Substitutions in a nanobody directed at a Moritella ubiquitin-like protein

The target was a ubiquitin-like protein from unclassified Moritella, modelled with this sequence: MSIQINVKKIAGSNRVSTYGVELTDTIKVLKLKIKDKEGGMPPEAFRLIYLGQQVEDSKTVADYSVEEGSTLYLVLR

The starting nanobody, numbered sequentially along its chain, was: QVQLQESGGGLVQAGGSLRLSCAASGSIDESYLEGWYRQAPGKQRELLASIDYDGDANYADSVKDRFTISRDNAKNTVYLQINSLKPEDTAVYYCNSQNLLKEDGADDYWGQGTQVTVSS

Computed backbone of the complex, before any changes:
């Protein structure tokens, strides 16, 4: 099942980008989608936060109950 | 440094509503995420909702149809509207302000909590 989510980059302009993800995608897969769109930024260079907690690469989108239209926060290391 | 003060808790009958407030003193900017948590006796503290400086909110599945988080940046205040209350919503409700840029949890602030008690 595919959903659209928002990723908001914290610091600077707080720019928002939208990504299609499957509920079964791992957070690592999401980070690779971000890398593809954000000029090759490697997954280890940033962290993602959802509902106030840093999400782990090996967990899935579904593991965090991420929903259509949810906002995750991207913070550079 | 940020200080947070909750208010608006109390005793309410099932089916009722309350509006909780979290007034912040100190510097809150676009790098902070505000949240409401609750903790019932013998249970772990659970996140209910978060809101960022722009007003974008996320909700836990357990409450998304009944609770609404909002903010007023001019008053440096975050609100939680809690509707259709049930006895199982009885808990101490805490607000939290987290600096997302601080991976080590620096600048993670908590209020003192406000008690919500829902009678049947």
């Amino acid at each position: 099942m595919s959903i659209q989510i928002n990723v908001k980059k914290i610091a600077g302009s707080n720019r928002v980008s939208t990504y299609g993800v499957e509920l079964t995608d791992t957070i690592k897969v999401l980070k690779l989608k971000i890398k593809d769109k954000e000029g090759g930024m490697p997954p280890e260079a940033f962290r993602l936060i959802y509902l106030g907690q840093q999400v782990e690469d090996s967990k899935t989108v579904a593991d965090y109950s991420v929903e259509e239209g949810s906002t995750l926060y991207l913070v550079l290391r | 440094q940020v200080q947070l003060q909750e208010s608006g808790g109390g005793l309410v009958q099932a089916g009722g509503s309350l509006r909780l407030s979290c007034a912040a003193s100190g510097s809150i900017d676009e790098s902070y995420l505000e949240g409401w948590y609750r903790q019932a006796p013998g249970k772990q503290r659970e996140l209910l909702a978060s809101i960022d400086y722009d007003g974008d909110a996320n909700y836990a599945d357990s409450v998304k149809d009944r609770f609404t988080i909002s903010r007023d940046n001019a008053k440096n205040t975050v609100y939680l509207q809690i509707n259709s209350l049930k006895p199982e919503d009885t808990a101490v409700y805490y607000c939290n302000s987290q600096n997302l840029l601080k991976e080590d949890g620096a600048d993670d602030y908590w209020g003192q909590g406000t008690q919500v008690t829902v009678s049947s």

All structures and binding effects described here were computed, and none was measured.

Design 1 introduced Y59R and L101F into the starting nanobody, the initial template. Predicted affinity was lower. In CDR3, F101 kept the leucine's contact with target I10 and reached target V75, but neighbouring binder L100 lost its packing against target Y73. In CDR2, Y59 had only grazed target Y50 and L51, and R59 grazed L51 alone. The larger ring at 101 may have displaced its neighbour, although the substitutions were not tested separately.

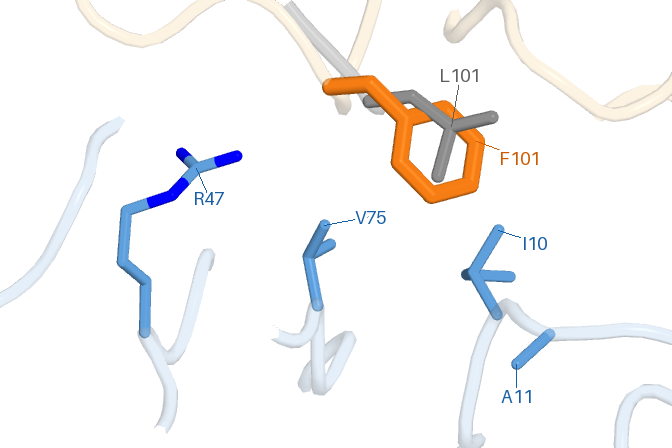
Binder L101F is shown with target I10, A11, R47 and V75, with the old side chain in gray, the new one in orange and target residues in blue. In every panel, a dashed line is a polar contact in that particular model; the text counts only contacts that most of the models share.

Design 2 combined S31L with L100Y and had far lower predicted affinity. No reliable bound arrangement emerged. In the template, L100 of CDR3 rested against target I10, I49 and Y73 while its backbone hydrogen-bonded to target R47, whereas S31 of CDR1 only brushed target I10. Tyrosine's length and polar hydroxyl may have suited this hydrophobic patch poorly, but the bulkier residue at 31 could also have contributed.

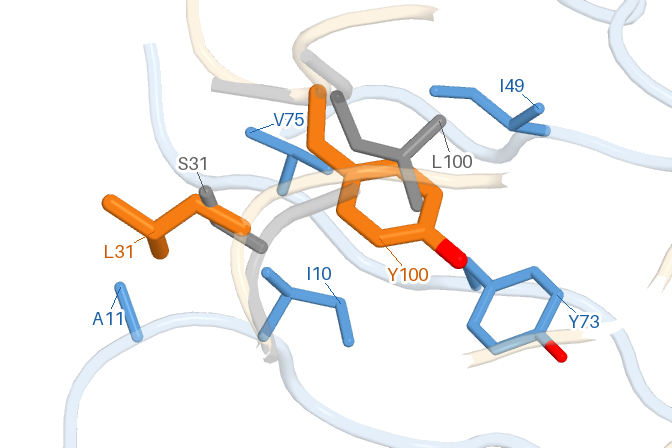
Binder L100Y and S31L are shown with target I10, A11, I49, Y73 and V75.

With L100V and L101E in CDR3, design 3 gave lower predicted affinity. The shorter V100 kept the backbone bond to target R47 and the contacts with target I10 and I49, but touched V75 in place of Y73. E101 lay against target A11 instead of I10, and binder N58 lost contact with target Y50. A smaller side chain beside a charged one probably covered the nonpolar surface less well than the paired leucines.

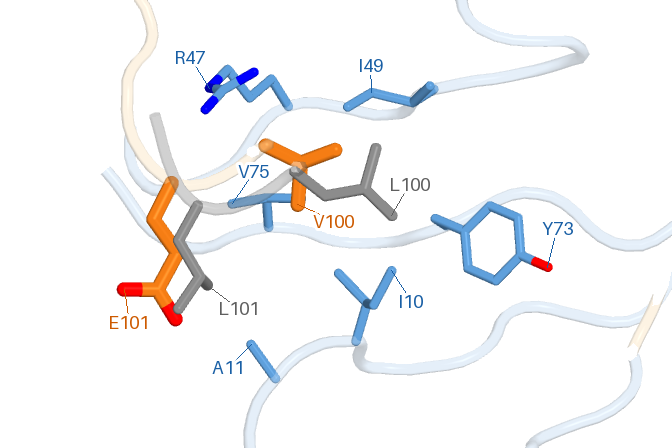
Binder L100V and L101E are shown near target I10, A11, I49, Y73 and V75.

Design 4 carried S31A, L33R and Y59R. Its predicted affinity was far lower, and the nanobody could not be placed on the target with confidence. Binder S31 and Y59 had been marginal to the interface, but L33 of CDR1 had packed against target Y73. Putting a long, charged side chain at that hydrophobic contact was a plausible cause, though not an isolated one.

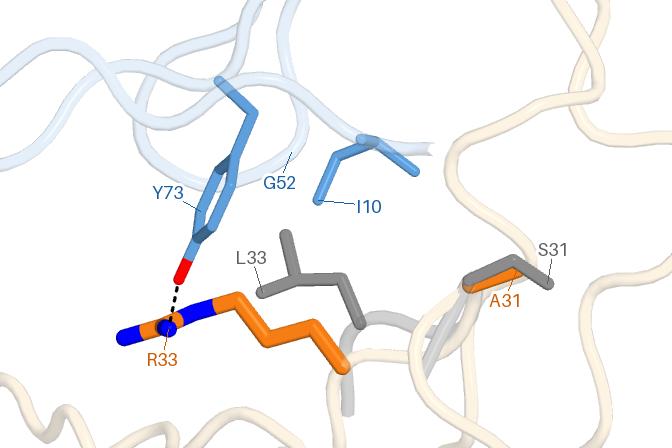
Binder L33R and S31A are shown with target I10, G52 and Y73.

D52E and L100F, in design 5, lowered predicted affinity sharply, leaving no dependable model of the complex. In CDR2, D52 had formed a salt bridge with target K8 and had both packed against and hydrogen-bonded to target Y73. Glutamate keeps the charge but extends it by one carbon, which may have spoiled that geometry. This design alone could not separate such an effect from the added bulk at binder position 100.

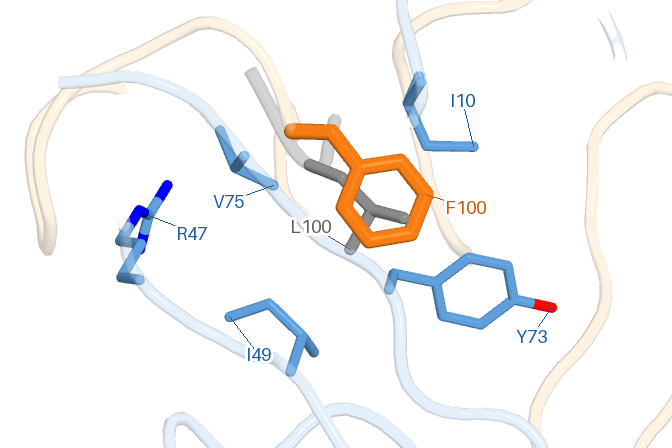
Binder L100F is shown with target I10, R47, I49, Y73 and V75.

Design 6 placed E30M and L33S in CDR1, and predicted affinity was lower. M30 settled against target N14, which the glutamate had scarcely reached. S33, however, made no lasting contact where leucine had met target Y73. The small, polar serine probably left part of that ring uncovered, a loss the new methionine contact did not appear to offset.

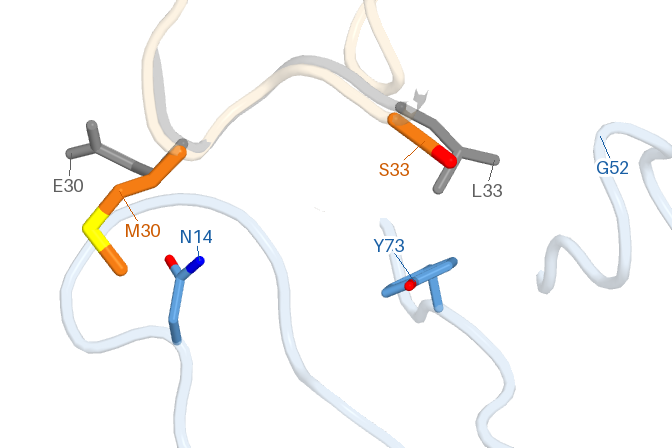
Binder E30M and L33S are shown with target N14, G52 and Y73.

Design 7 placed D56I and N58S in CDR2, and predicted affinity was higher. Position 56 exchanged a salt bridge with target K8 for packing against target T71. S58 stayed against target L51 but gave up the asparagine's contact with target Y50 and its hydrogen bond to the backbone of target T71. Because binder D52 and D54 already paired with the lysine, another carboxylate may have been worth less than a nonpolar contact on the target's strand. Neither substitution could be credited alone, and both were carried forward in the new template.

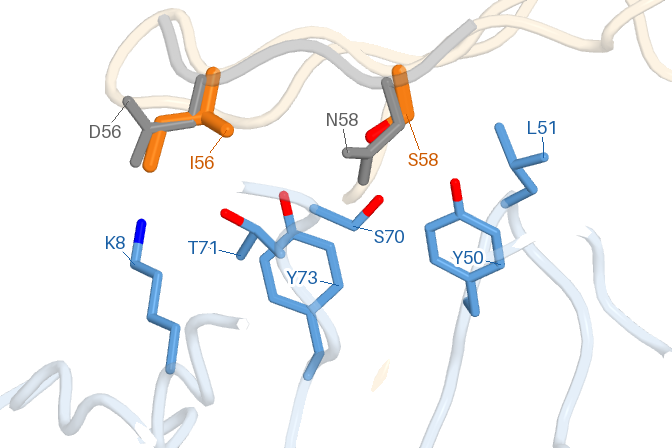
Binder D56I and N58S are shown near target K8, Y50, L51 and T71.

Design 8 added L100W and L101Y to this template and showed far lower predicted affinity. Its binding orientation was unresolved. The CDR3 leucines had both touched target I10, with L100 also meeting target I49 and Y73. Adjacent large aromatic side chains may have exceeded the space available there.

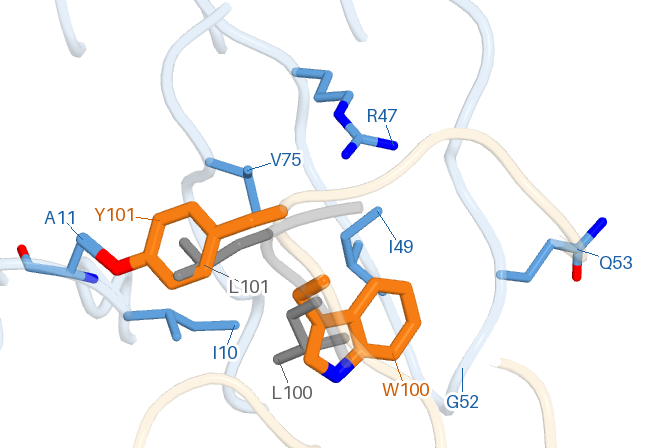
Binder L100W and L101Y are shown near target I10, A11, R47, I49 and V75.

In design 9, S31N, D54E and D107E left predicted affinity about the same. N31 made fuller contact with target I10 than serine had, and E54 of CDR2 preserved the salt bridge to target K8. Position 107 of CDR3 had no persistent contact with either side chain. Position 54 thus appeared to accept a longer acid, but the template was not replaced.

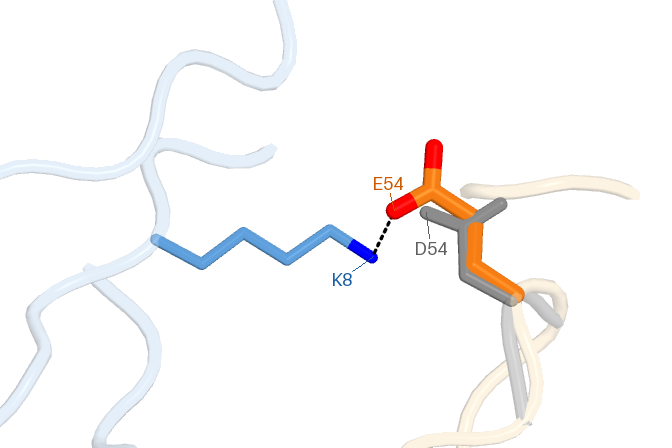
Binder D54E is shown with target K8.

Design 10 contained S31V, S50F and D52W. Predicted affinity fell far below the template's, and no credible complex was obtained. Tryptophan removed the carboxylate that had engaged target K8 and Y73, while phenylalanine replaced a small CDR2 serine that had just skimmed target L51. Lost polar pairing and crowding were both possible explanations.

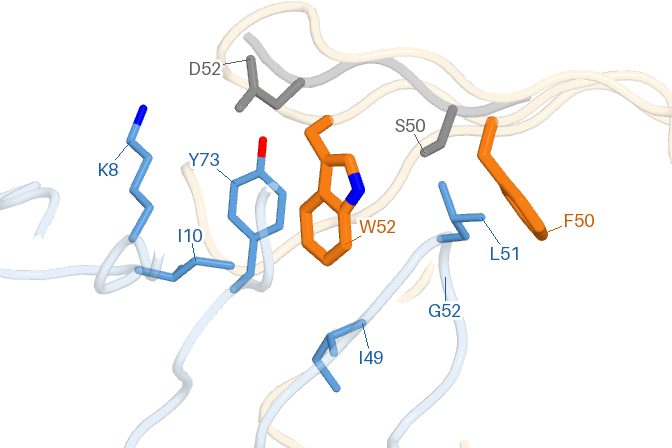
Binder D52W and S50F are shown near target K8, I49, L51 and Y73.

For design 11, which paired S31I with D52W, predicted affinity was also far lower. The nanobody again lacked a well-defined position, this time with its S50 intact, so the phenylalanine was not needed for such a loss. The shared D52W was the likelier cause, although both designs also put a branched hydrophobic residue at binder position 31, next to target I10.

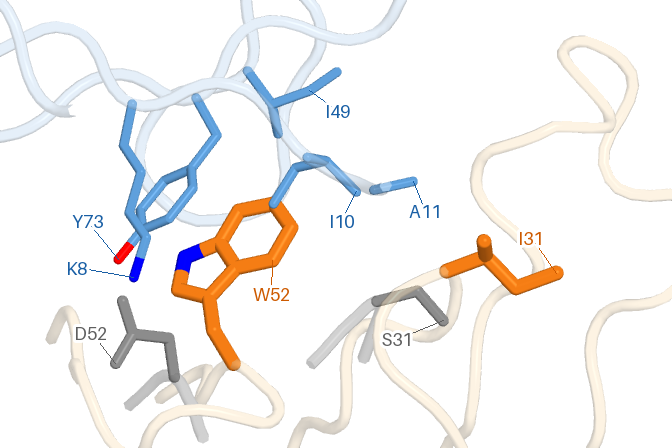
Binder D52W and S31I are shown with target K8, I10, A11, I49 and Y73.

Design 12 altered three acidic residues through D52E, D54N and E103L, giving far lower predicted affinity and no trustworthy bound structure. In the template, E103 of CDR3 lay against target R47, formed salt bridges with target R47 and R77, and hydrogen-bonded to target Q54. Leucine could supply none of these polar interactions, and the other substitutions lengthened or neutralized the acids facing target K8. Charge pairing was probably disturbed at both sites.

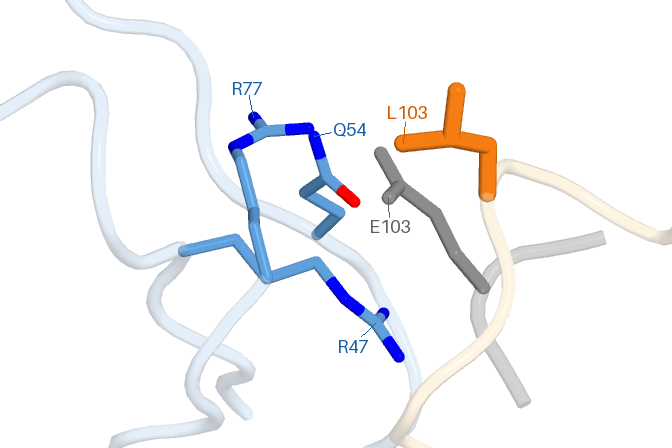
Binder E103L is shown with target R47, Q54 and R77.

E30Q, L101Q and E103L together lowered predicted affinity in design 13. L103 still rested on target R47, but the salt bridges to target R47 and R77 and the hydrogen bond to target Q54 were gone. Binder Q98 also lost its hydrogen bond to the backbone of target G52. Q30 packed against target N14, and Q101 against target I10 and A11, but this added packing apparently did not compensate for the missing polar interactions.

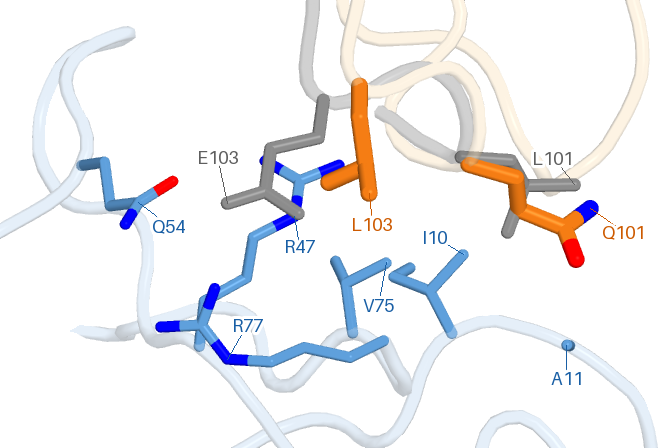
Binder L101Q and E103L are shown near target I10, A11, R47, Q54 and R77.

E30D, S31N and A106S together raised predicted affinity in design 14. In CDR1, the shorter D30 formed a hydrogen bond with target N14, and N31 packed against target I10, where the earlier residues had made only glancing contact. Position 106 of CDR3 had no stable contact before or after. Since S31N had brought no evident gain in design 9, the new hydrogen bond was an attractive explanation, though it was not tested alone. This design became the template, with all three substitutions retained.

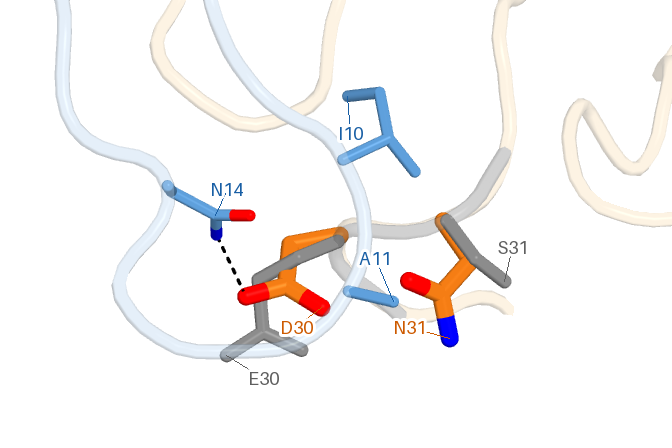
Binder E30D and S31N are shown with target I10, A11 and N14.

Design 15 introduced D30K, S58N and Y59I and had lower predicted affinity. K30 lay against target N14 without the aspartate's hydrogen bond. The restored N58 regained its contact with target Y50 and its bond to the backbone of target T71, while I59, like the tyrosine, only brushed target L51. Recovering those CDR2 contacts was therefore not enough, and the result was consistent with a benefit from aspartate at 30.

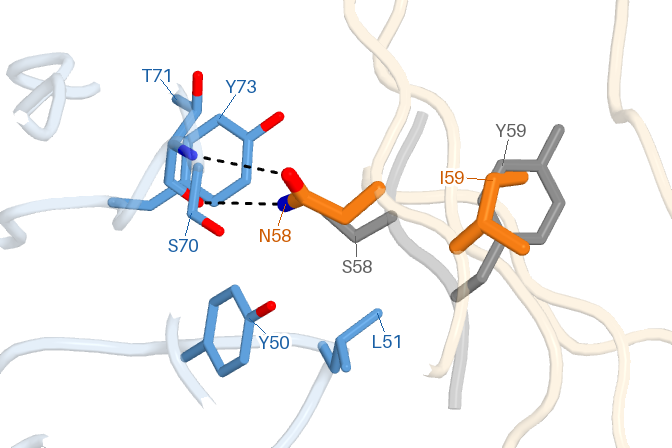
Binder S58N and Y59I are shown with target Y50, L51, S70, T71 and Y73.

Design 16 carried L100F and L101N. Predicted affinity was essentially unchanged, and the template was kept. F100 preserved the leucine's contacts and backbone hydrogen bond and extended to target V75. N101 only skimmed target R47 and V75, and neither it nor binder N31 packed against target I10, so gains and losses may have cancelled. The tolerance of phenylalanine here suggested that D52E had been the main problem in design 5, although the surrounding sequences differed.

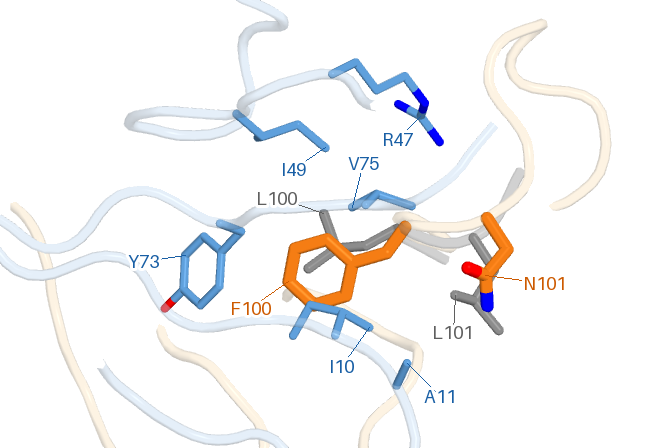
Binder L100F and L101N are shown near target I10, R47, I49, Y73 and V75.

Design 17 combined D52Y and Y59V in CDR2, and its predicted affinity was far lower. No convincing binding mode was found. Binder Y59 had hardly touched target L51, so replacing the aspartate that engaged target K8 and Y73 with a bulky, uncharged ring was the more probable cause.

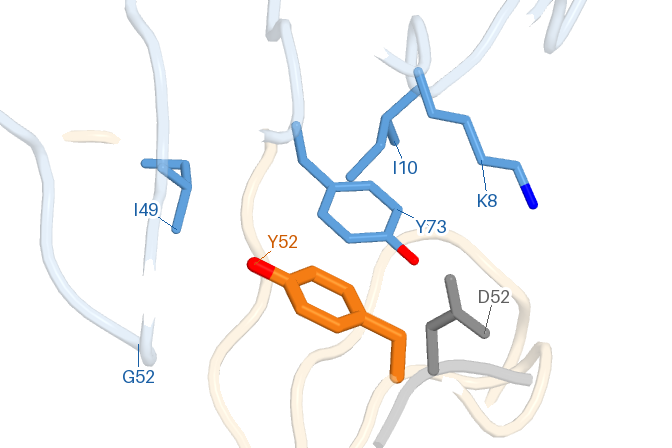
Binder D52Y is shown with target K8, I10, I49, G52 and Y73.

Design 14 was the best overall, differing from the starting nanobody by E30D, S31N, D56I, N58S and A106S. Its predicted affinity was far higher than that of the start, and its interface was modelled with moderate confidence.

Its sequence was: QVQLQESGGGLVQAGGSLRLSCAASGSIDDNYLEGWYRQAPGKQRELLASIDYDGIASYADSVKDRFTISRDNAKNTVYLQINSLKPEDTAVYYCNSQNLLKEDGSDDYWGQGTQVTVSS

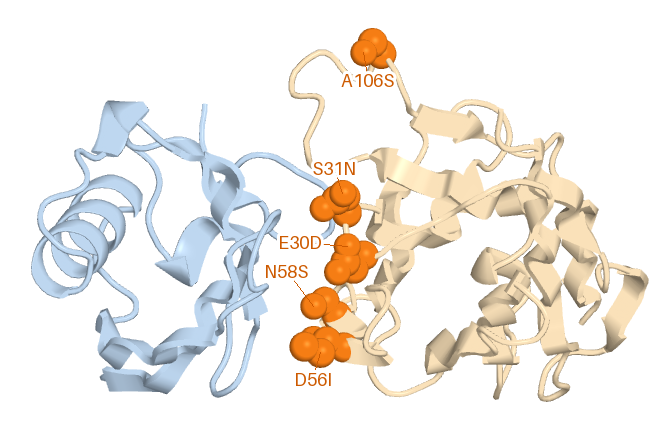
The whole final complex is shown with the target in pale blue, the binder in pale orange and the side chains that differ from the start as orange spheres.

Taken together, the predictions favored a binder that covered the hydrophobic patch of target I10, I49 and Y73 and offered acids to the nearby basic residues. Leucines at binder positions 33, 100 and 101 provided the cover, with phenylalanine at 100 tolerated in one setting. Target K8 was best met by aspartate at 52 and either acid at 54, and target R47 and R77 by glutamate at 103. Every design that replaced binder D52 had far lower predicted affinity, though each also carried other substitutions. Binder Q98 and the framework residues L47 and K64 contacted target G52, L51 and E67, respectively, but were never varied.

Around this core, the predictions favored short polar residues in CDR1, D30 and N31, facing target N14 and I10, and the CDR2 pair I56 and S58 against target T71 and L51. They disfavored designs that replaced binder D52, even with glutamate, removed the charge at 103, put a polar or charged residue at 33, or placed valine, tyrosine or tryptophan at 100.